# A minibinder for a TetR/AcrR family regulator

Our target is a TetR/AcrR family transcriptional regulator from Mycobacteriales.

Target sequence: MSPAGSGDAGAAAKGDGSPTVGPERHRNAVQQAAARLFSEKGFTATGVREIAGEAGVDPALVIRYFGSKEKLFLRTMTMSVDFADLMGGPLDGLGERAVAFVLDRTRGLVVNGPDATRSYSAGVFAALLRASDRPTVRAHLAESVEEMFVGLVAGRLSGADADLRARLMAAQLTGLMTAMHVVEDPGLTDASDADIVRYYGRSIQQLIEG

Starting binder: SKEKEEIAKLAKKLKKKLQKKLDNDDSDDLEGFQEAFMAHIYLEILLSLDPETYTDYMIKRVKKIAKKYG

Every structure and binding effect here is a computer's prediction, not a measurement.

## 1. Positions 22, 37, 42 and 45

We begin with glutamate in place of Leu22 in the binder's first helix and, in its second, threonine for Phe37, lysine for Tyr42 and serine for Ile45. On the target, Leu22's backbone hydrogen-bonds to Arg75, Phe37 meets Arg75, Thr78 and His140, Tyr42 meets Glu147, and Ile45 covers Ala84 and Met148.

This mutant is predicted to bind worse. Glu22 pairs with the target's Arg75, but Thr37 only grazes the surface and Ser45 trades packing for a hydrogen bond. Lost nonpolar contact may outweigh the polar gains.

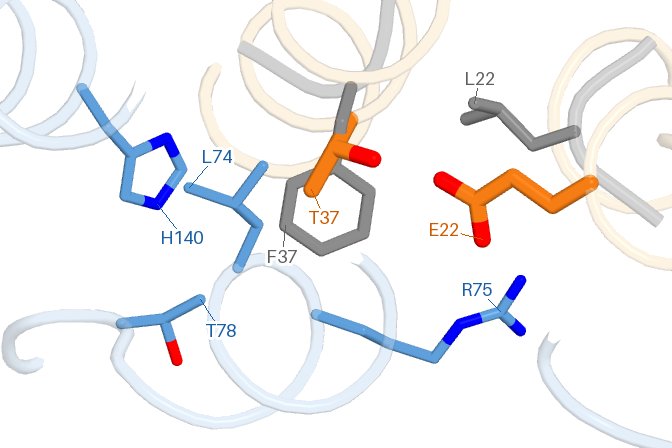
Thr37 and Glu22 near the target's Arg75 and His140, with old side chains gray, new ones orange and target residues blue. Throughout, dashed lines are the polar contacts of just the one model drawn; the description keeps to bonds found in a majority of the models.

## 2. Positions 40, 45, 49 and 57

Back on the starting design, we have tyrosine in place of His40, valine for Ile45, and phenylalanine for both Leu49, in a loop, and Tyr57, in the third helix. His40 has no lasting contact, Ile45 covers the target's Ala84 and Met148, Leu49 brushes the surface nearby, and Tyr57 meets its Glu146 and Gly151.

Predicted binding is stronger, and this becomes the working design. Val45 adds the target's Val81, while Phe49 settles against its Asp85, Gly88 and Leu152. Better nonpolar packing plausibly covers the cost of Tyr57's lost hydrogen bond.

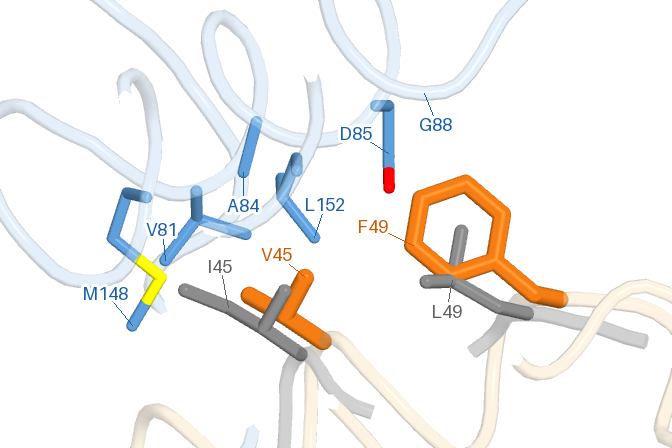
Val45 and Phe49 with the target's Val81, Ala84, Met148 and Leu152.

## 3. Positions 34, 37 and 41

Along the second helix come arginine in place of Gln34, valine for Phe37 and asparagine for Ile41. Gln34 hydrogen-bonds to the target's His140 and Glu143, Phe37 lies on its Arg75 and Thr78, and Ile41 on its Thr78 and Met148.

The model finds this mutant more likely to bind, so we carry it forward. Arg34 forms a salt bridge with the target's Glu143, and the binder's Asp23 gains one with Arg75. These charge pairs may explain the gain. Val37 still reaches Arg75, so that position apparently needs no ring.

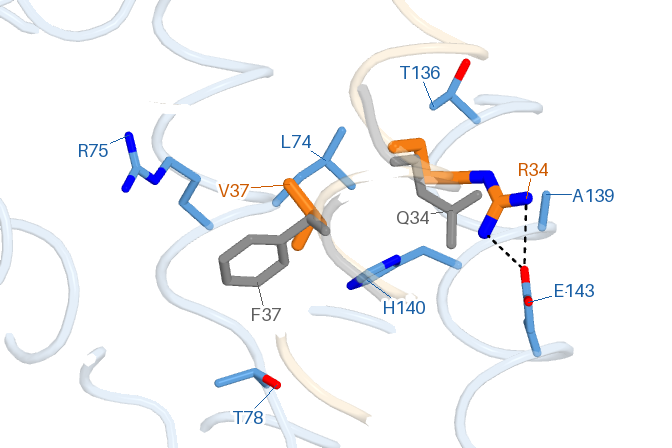
Arg34 and Val37 with the target's Arg75, His140 and Glu143.

## 4. Positions 23, 38, 42 and 61

Next is glutamate in place of Asp23, asparagine for Tyr42, and histidine for Met38 and Arg61. Asp23 pairs with the target's Arg75. The others converge on its Glu147, with Met38 spanning His140 to Met148 and Arg61, from the third helix, also pairing with Glu143.

Predicted binding is much weaker, and the working design stays. The salt bridges at 23 and 61 disappear, and His38 keeps only the target's Glu143. Either kind of loss could be responsible.

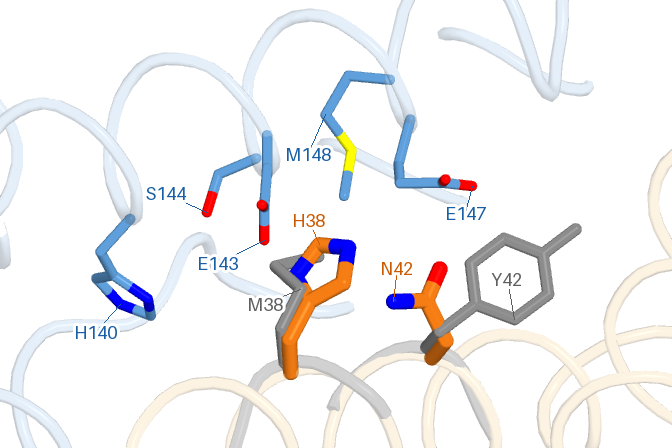
His38 and Asn42 facing the target's Glu143, Glu147 and Met148.

## 5. Positions 22, 33 and 61

Now take aspartate in place of Leu22 and Phe33, and tyrosine for Arg61. The first two contact the target's Arg75, Phe33 also rests on its Lys71, and Arg61 pairs with its Glu143 and Glu147.

By the model, this mutant is far less likely to bind. No reliable complex emerges, so we can only suspect the lost ring and lost positive charge.

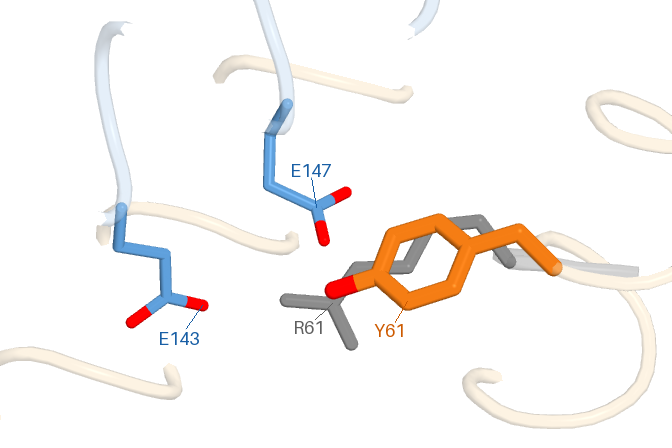
Tyr61 near the target's Glu143 and Glu147, with the mutant overlaid on the earlier design's pose.

## 6. Positions 21, 35, 42 and 46

Here we have arginine in place of Lys21, glutamine for Glu35, phenylalanine for Tyr42 and valine for Leu46. Only Tyr42 holds steady contact, against the target's Glu147.

The mutant is predicted to bind better and becomes our working design. Phe42 keeps that contact, and the other new residues stay off the target. The binder's Phe57 gains the target's Glu147 and Leu152, and Met58 also reaches Leu152. The third helix may sit more snugly, though no single mutation can claim credit.

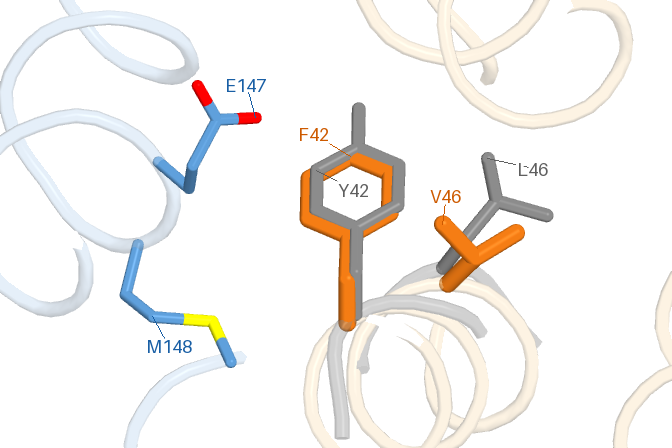
Phe42 and Val46 with the target's Glu147 and Met148.

## 7. Positions 33, 41, 44 and 57

Consider valine in place of Phe33, serine for Asn41, leucine for Glu44 and methionine for Phe57. On the target, Phe33 touches Lys71, Asn41 touches Thr78, Glu44 skims Ala116 and Thr117, and Phe57 covers Glu147, Gly151 and Leu152.

Predicted binding is far weaker, and we keep the working design. The model cannot place this binder with confidence. Removing aromatic rings at both ends of the interface is one possible cause.

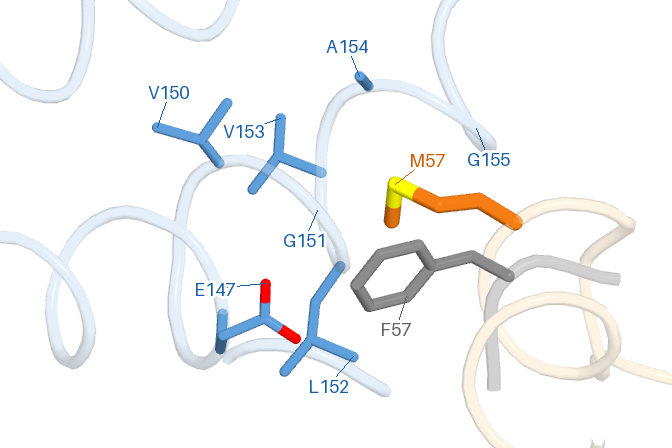
Met57 near the target's Glu147, Gly151 and Leu152, with the mutant superimposed on the earlier design's pose.

## 8. Positions 19, 34, 57 and 61

This mutant has phenylalanine in place of Gln19, leucine for Arg34 and Phe57, and serine for Arg61. Gln19 has no regular partner, the arginines pair with the target's Glu143 and Glu147, and Phe57 lies across its Gly151 patch.

It is predicted to bind much worse. Phe19 finds the target's Gly113 and Pro114, but both salt bridges vanish and Leu57 retains only Gly151. The acidic patch probably needs its positive partners.

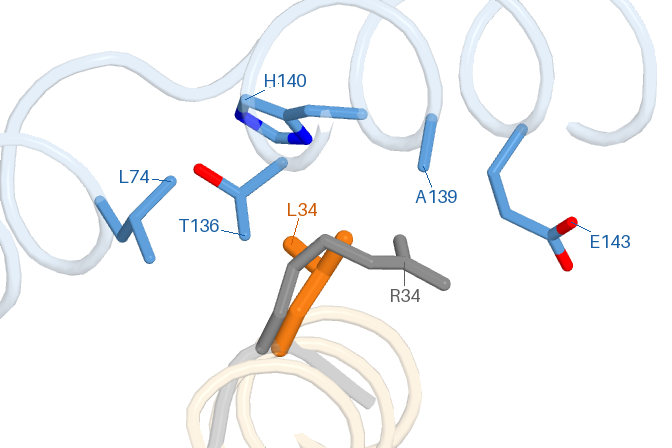
Leu34 with the target's Thr136, Ala139, His140 and Glu143.

## 9. Positions 25, 31 and 33

Now comes leucine in place of Asp25 and Glu31, and isoleucine for Phe33. Asp25, in the loop after the first helix, pairs with the target's Lys71, which Phe33 also touches. Glu31 grazes the target's Thr136 and Ala139.

The model rates binding far less likely. Leu25 makes new contacts with the target's Tyr65 and Phe66, and Ile33 keeps Lys71, yet the salt bridges from binder positions 23 and 25 to Arg75 and Lys71 break. Extra packing seems a poor substitute here.

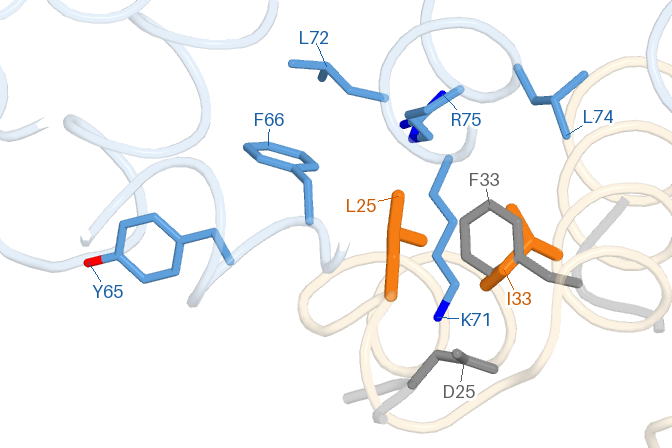
Leu25 and Ile33 around the target's Tyr65, Phe66, Lys71 and Arg75.

## 10. Positions 25, 41 and 42

Take glutamate in place of Asp25, leucine for Asn41 and tyrosine for Phe42. The old residues meet the target's Lys71, Thr78 and Glu147, respectively.

Predicted binding is weaker. Each replacement keeps its partner, but the binder's Phe57 loses the target's Glu147 and Leu152. That reverses a gain from mutant 6, hinting that phenylalanine at 42 helps seat the third helix.

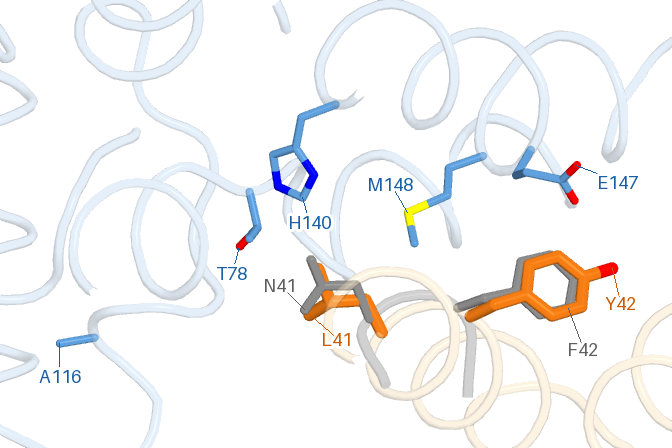
Leu41 and Tyr42 with the target's Thr78, Glu147 and Met148.

## 11. Positions 30, 33, 44 and 61

Next we have alanine in place of Leu30, tyrosine for Phe33, phenylalanine for Glu44 and methionine for Arg61. Leu30 nestles among the target's Glu70, Lys71, Leu74 and Thr136. Phe33 touches its Lys71, Glu44 skims a target loop, and Arg61 pairs with Glu147.

This one is less likely to bind, by the model. Tyr33 holds on and Phe44 reaches the target's Val81, but Ala30 looks too short for its niche, and uncharged Met61 cannot form a salt bridge.

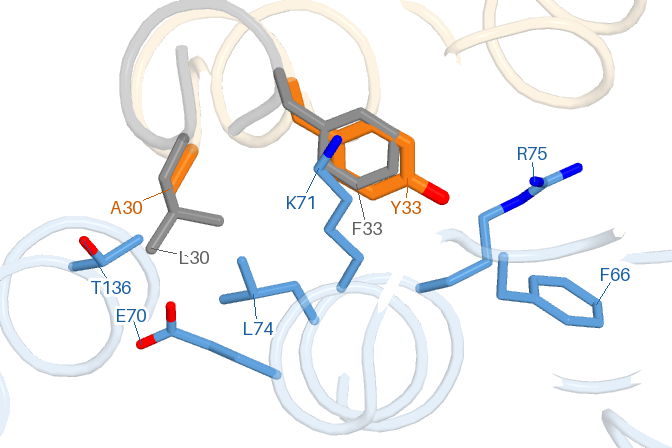
Ala30 and Tyr33 with the target's Glu70, Lys71, Leu74 and Thr136.

## 12. Positions 15, 38, 44 and 49

Here is asparagine in place of Lys15 and Glu44, glutamine for Met38 and isoleucine for Phe49. Lys15 and Glu44 contribute little contact, Met38 spans the target's His140 to Met148, and Phe49 rests on its Ala84.

The mutant is predicted to bind worse. Gln38 hydrogen-bonds to the target's His140, Ser144 and Glu147 but gives up Met148, and Ile49 scarcely reaches the surface. Hydrogen bonds, which water also offers, may not repay the lost packing.

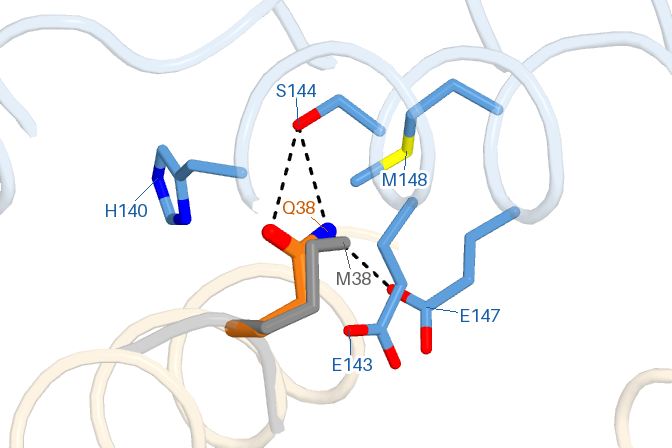
Gln38 among the target's His140, Ser144, Glu147 and Met148.

## 13. Positions 22, 44, 48 and 49

Now we see aspartate in place of Leu22, phenylalanine for Glu44, isoleucine for Ser48 and methionine for Phe49. Only Phe49 makes firm contact, on the target's Ala84.

Binding is predicted to be far weaker, with no dependable placement of the binder. The modest old contacts don't explain so large a drop.

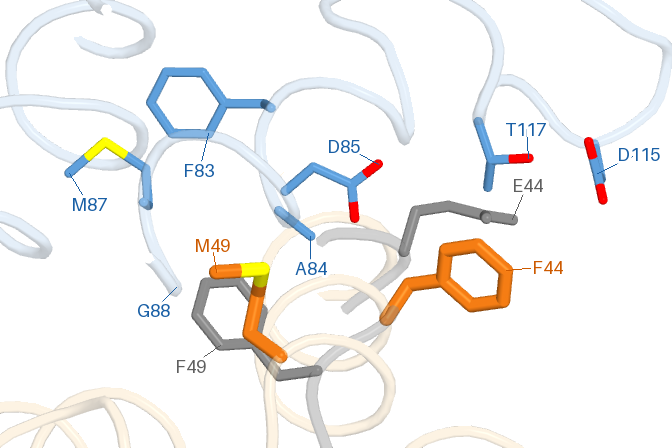
Met49 and Phe44 near the target's Ala84 and Thr117, with the mutant laid over the earlier design's pose.

## 14. Positions 30, 34, 40 and 61

Consider glutamate in place of Leu30, lysine for Arg34, phenylalanine for Tyr40 and asparagine for Arg61. Leu30 and Arg34 share the target's Leu74 and Thr136, the arginines pair with its Glu143 and Glu147, and Tyr40 has no steady partner.

The mutant is much less likely to bind, by the model. Glu30 and Asn61 lose nearly all contact. Lys34 keeps the salt bridge but sheds most of the packing, suggesting that arginine supplies shape as well as charge.

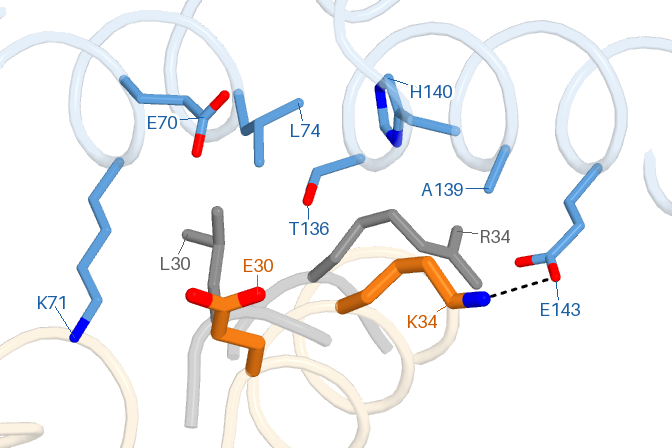
Lys34 and Glu30 with the target's Leu74, Thr136 and Glu143.

## 15. Positions 31, 33, 48 and 61

This mutant carries arginine in place of Glu31, methionine for Phe33, aspartate for Ser48 and histidine for Arg61. Glu31 and Ser48 only brush the target, while Phe33 and Arg61 engage its Lys71 and Glu147.

Predicted binding is much weaker. Met33 adds the target's Leu74, and Asp48 pairs with its Arg118 but sits near the like-charged Asp85. That repulsion and the salt bridge lost at 61 are plausible causes.

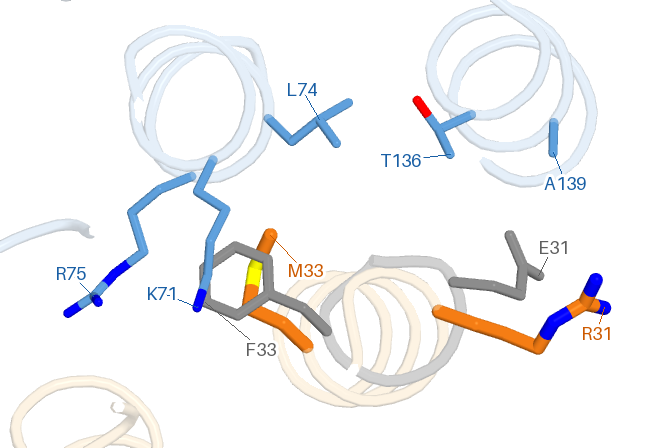
Met33 and Arg31 with the target's Lys71, Leu74 and Thr136.

## 16. Positions 33, 42, 44 and 61

Take leucine in place of Phe33, arginine for Phe42, asparagine for Glu44 and glutamine for Arg61. Phe33 touches the target's Lys71, Glu44 skims its loop, and Phe42 and Arg61 share its Glu147.

This mutant is predicted to bind far worse. Arg42 takes over the salt bridge to the target's Glu147 as Gln61 withdraws, and Leu33 keeps its contact. Relocating the charge is apparently not enough, though the lost rings may also matter.

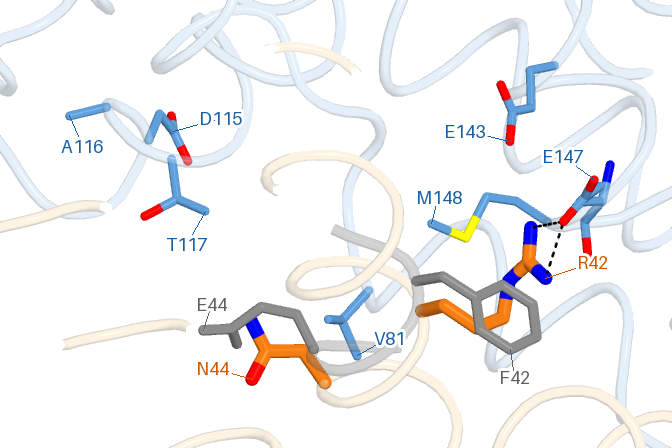
Arg42 and Asn44 with the target's Val81 and Glu147.

## 17. Positions 31, 40 and 44

Here we have leucine in place of Glu31, and histidine for Tyr40 and Glu44. All three old residues touch the target lightly at most.

By the model, binding is less likely. His44 reaches the target's Val81, and the binder's Val37 slips off His140. These small shifts offer no clear explanation.

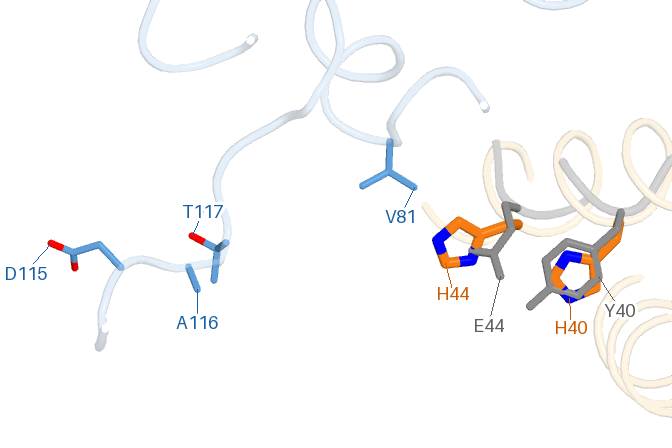
His44 and His40 near the target's Val81, Ala116 and Thr117.

## What this target wants

The best design is mutant 6, which combines its own mutations with those of mutants 2 and 3. It is predicted to bind far better than the start, with a confidently modelled interface.

Final binder: SKEKEEIAKLAKKLKKKLQKRLDNDDSDDLEGFRQAVMAYNFLEVVLSFDPETYTDFMIKRVKKIAKKYG

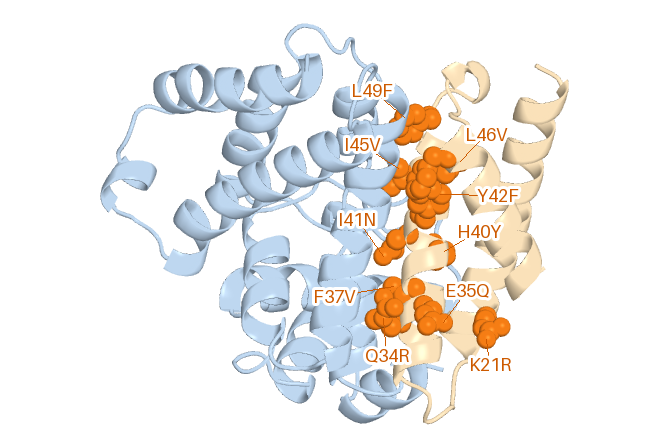
The final complex, with the target pale blue, the binder pale orange and side chains changed from the start as orange spheres.

Mutations always came in groups, so each preference is an inference. The predictions favor matched charges: binder Asp23 and Asp25 against the target's Arg27, Arg75 and Lys71, and binder Arg34 and Arg61 against its Glu143 and Glu147.

They also favor well-fitted nonpolar side chains. The binder's Leu30 and Phe33 lie by the target's Lys71, Met38 and Val45 cover its Met148, Phe49 meets its Ala84, and Phe42 and Phe57 flank its Glu147. Modest residues suffice at 37 and 41, where valine and asparagine serve.

Avoid replacing Phe33 or Arg61, since every mutant that did so has weaker predicted binding. The same holds for Leu22 and Glu44, though their contacts don't show why. Above all, the predictions discourage trading packing at 30, 38 or 45 for polar groups, or established salt bridges for extra nonpolar contact.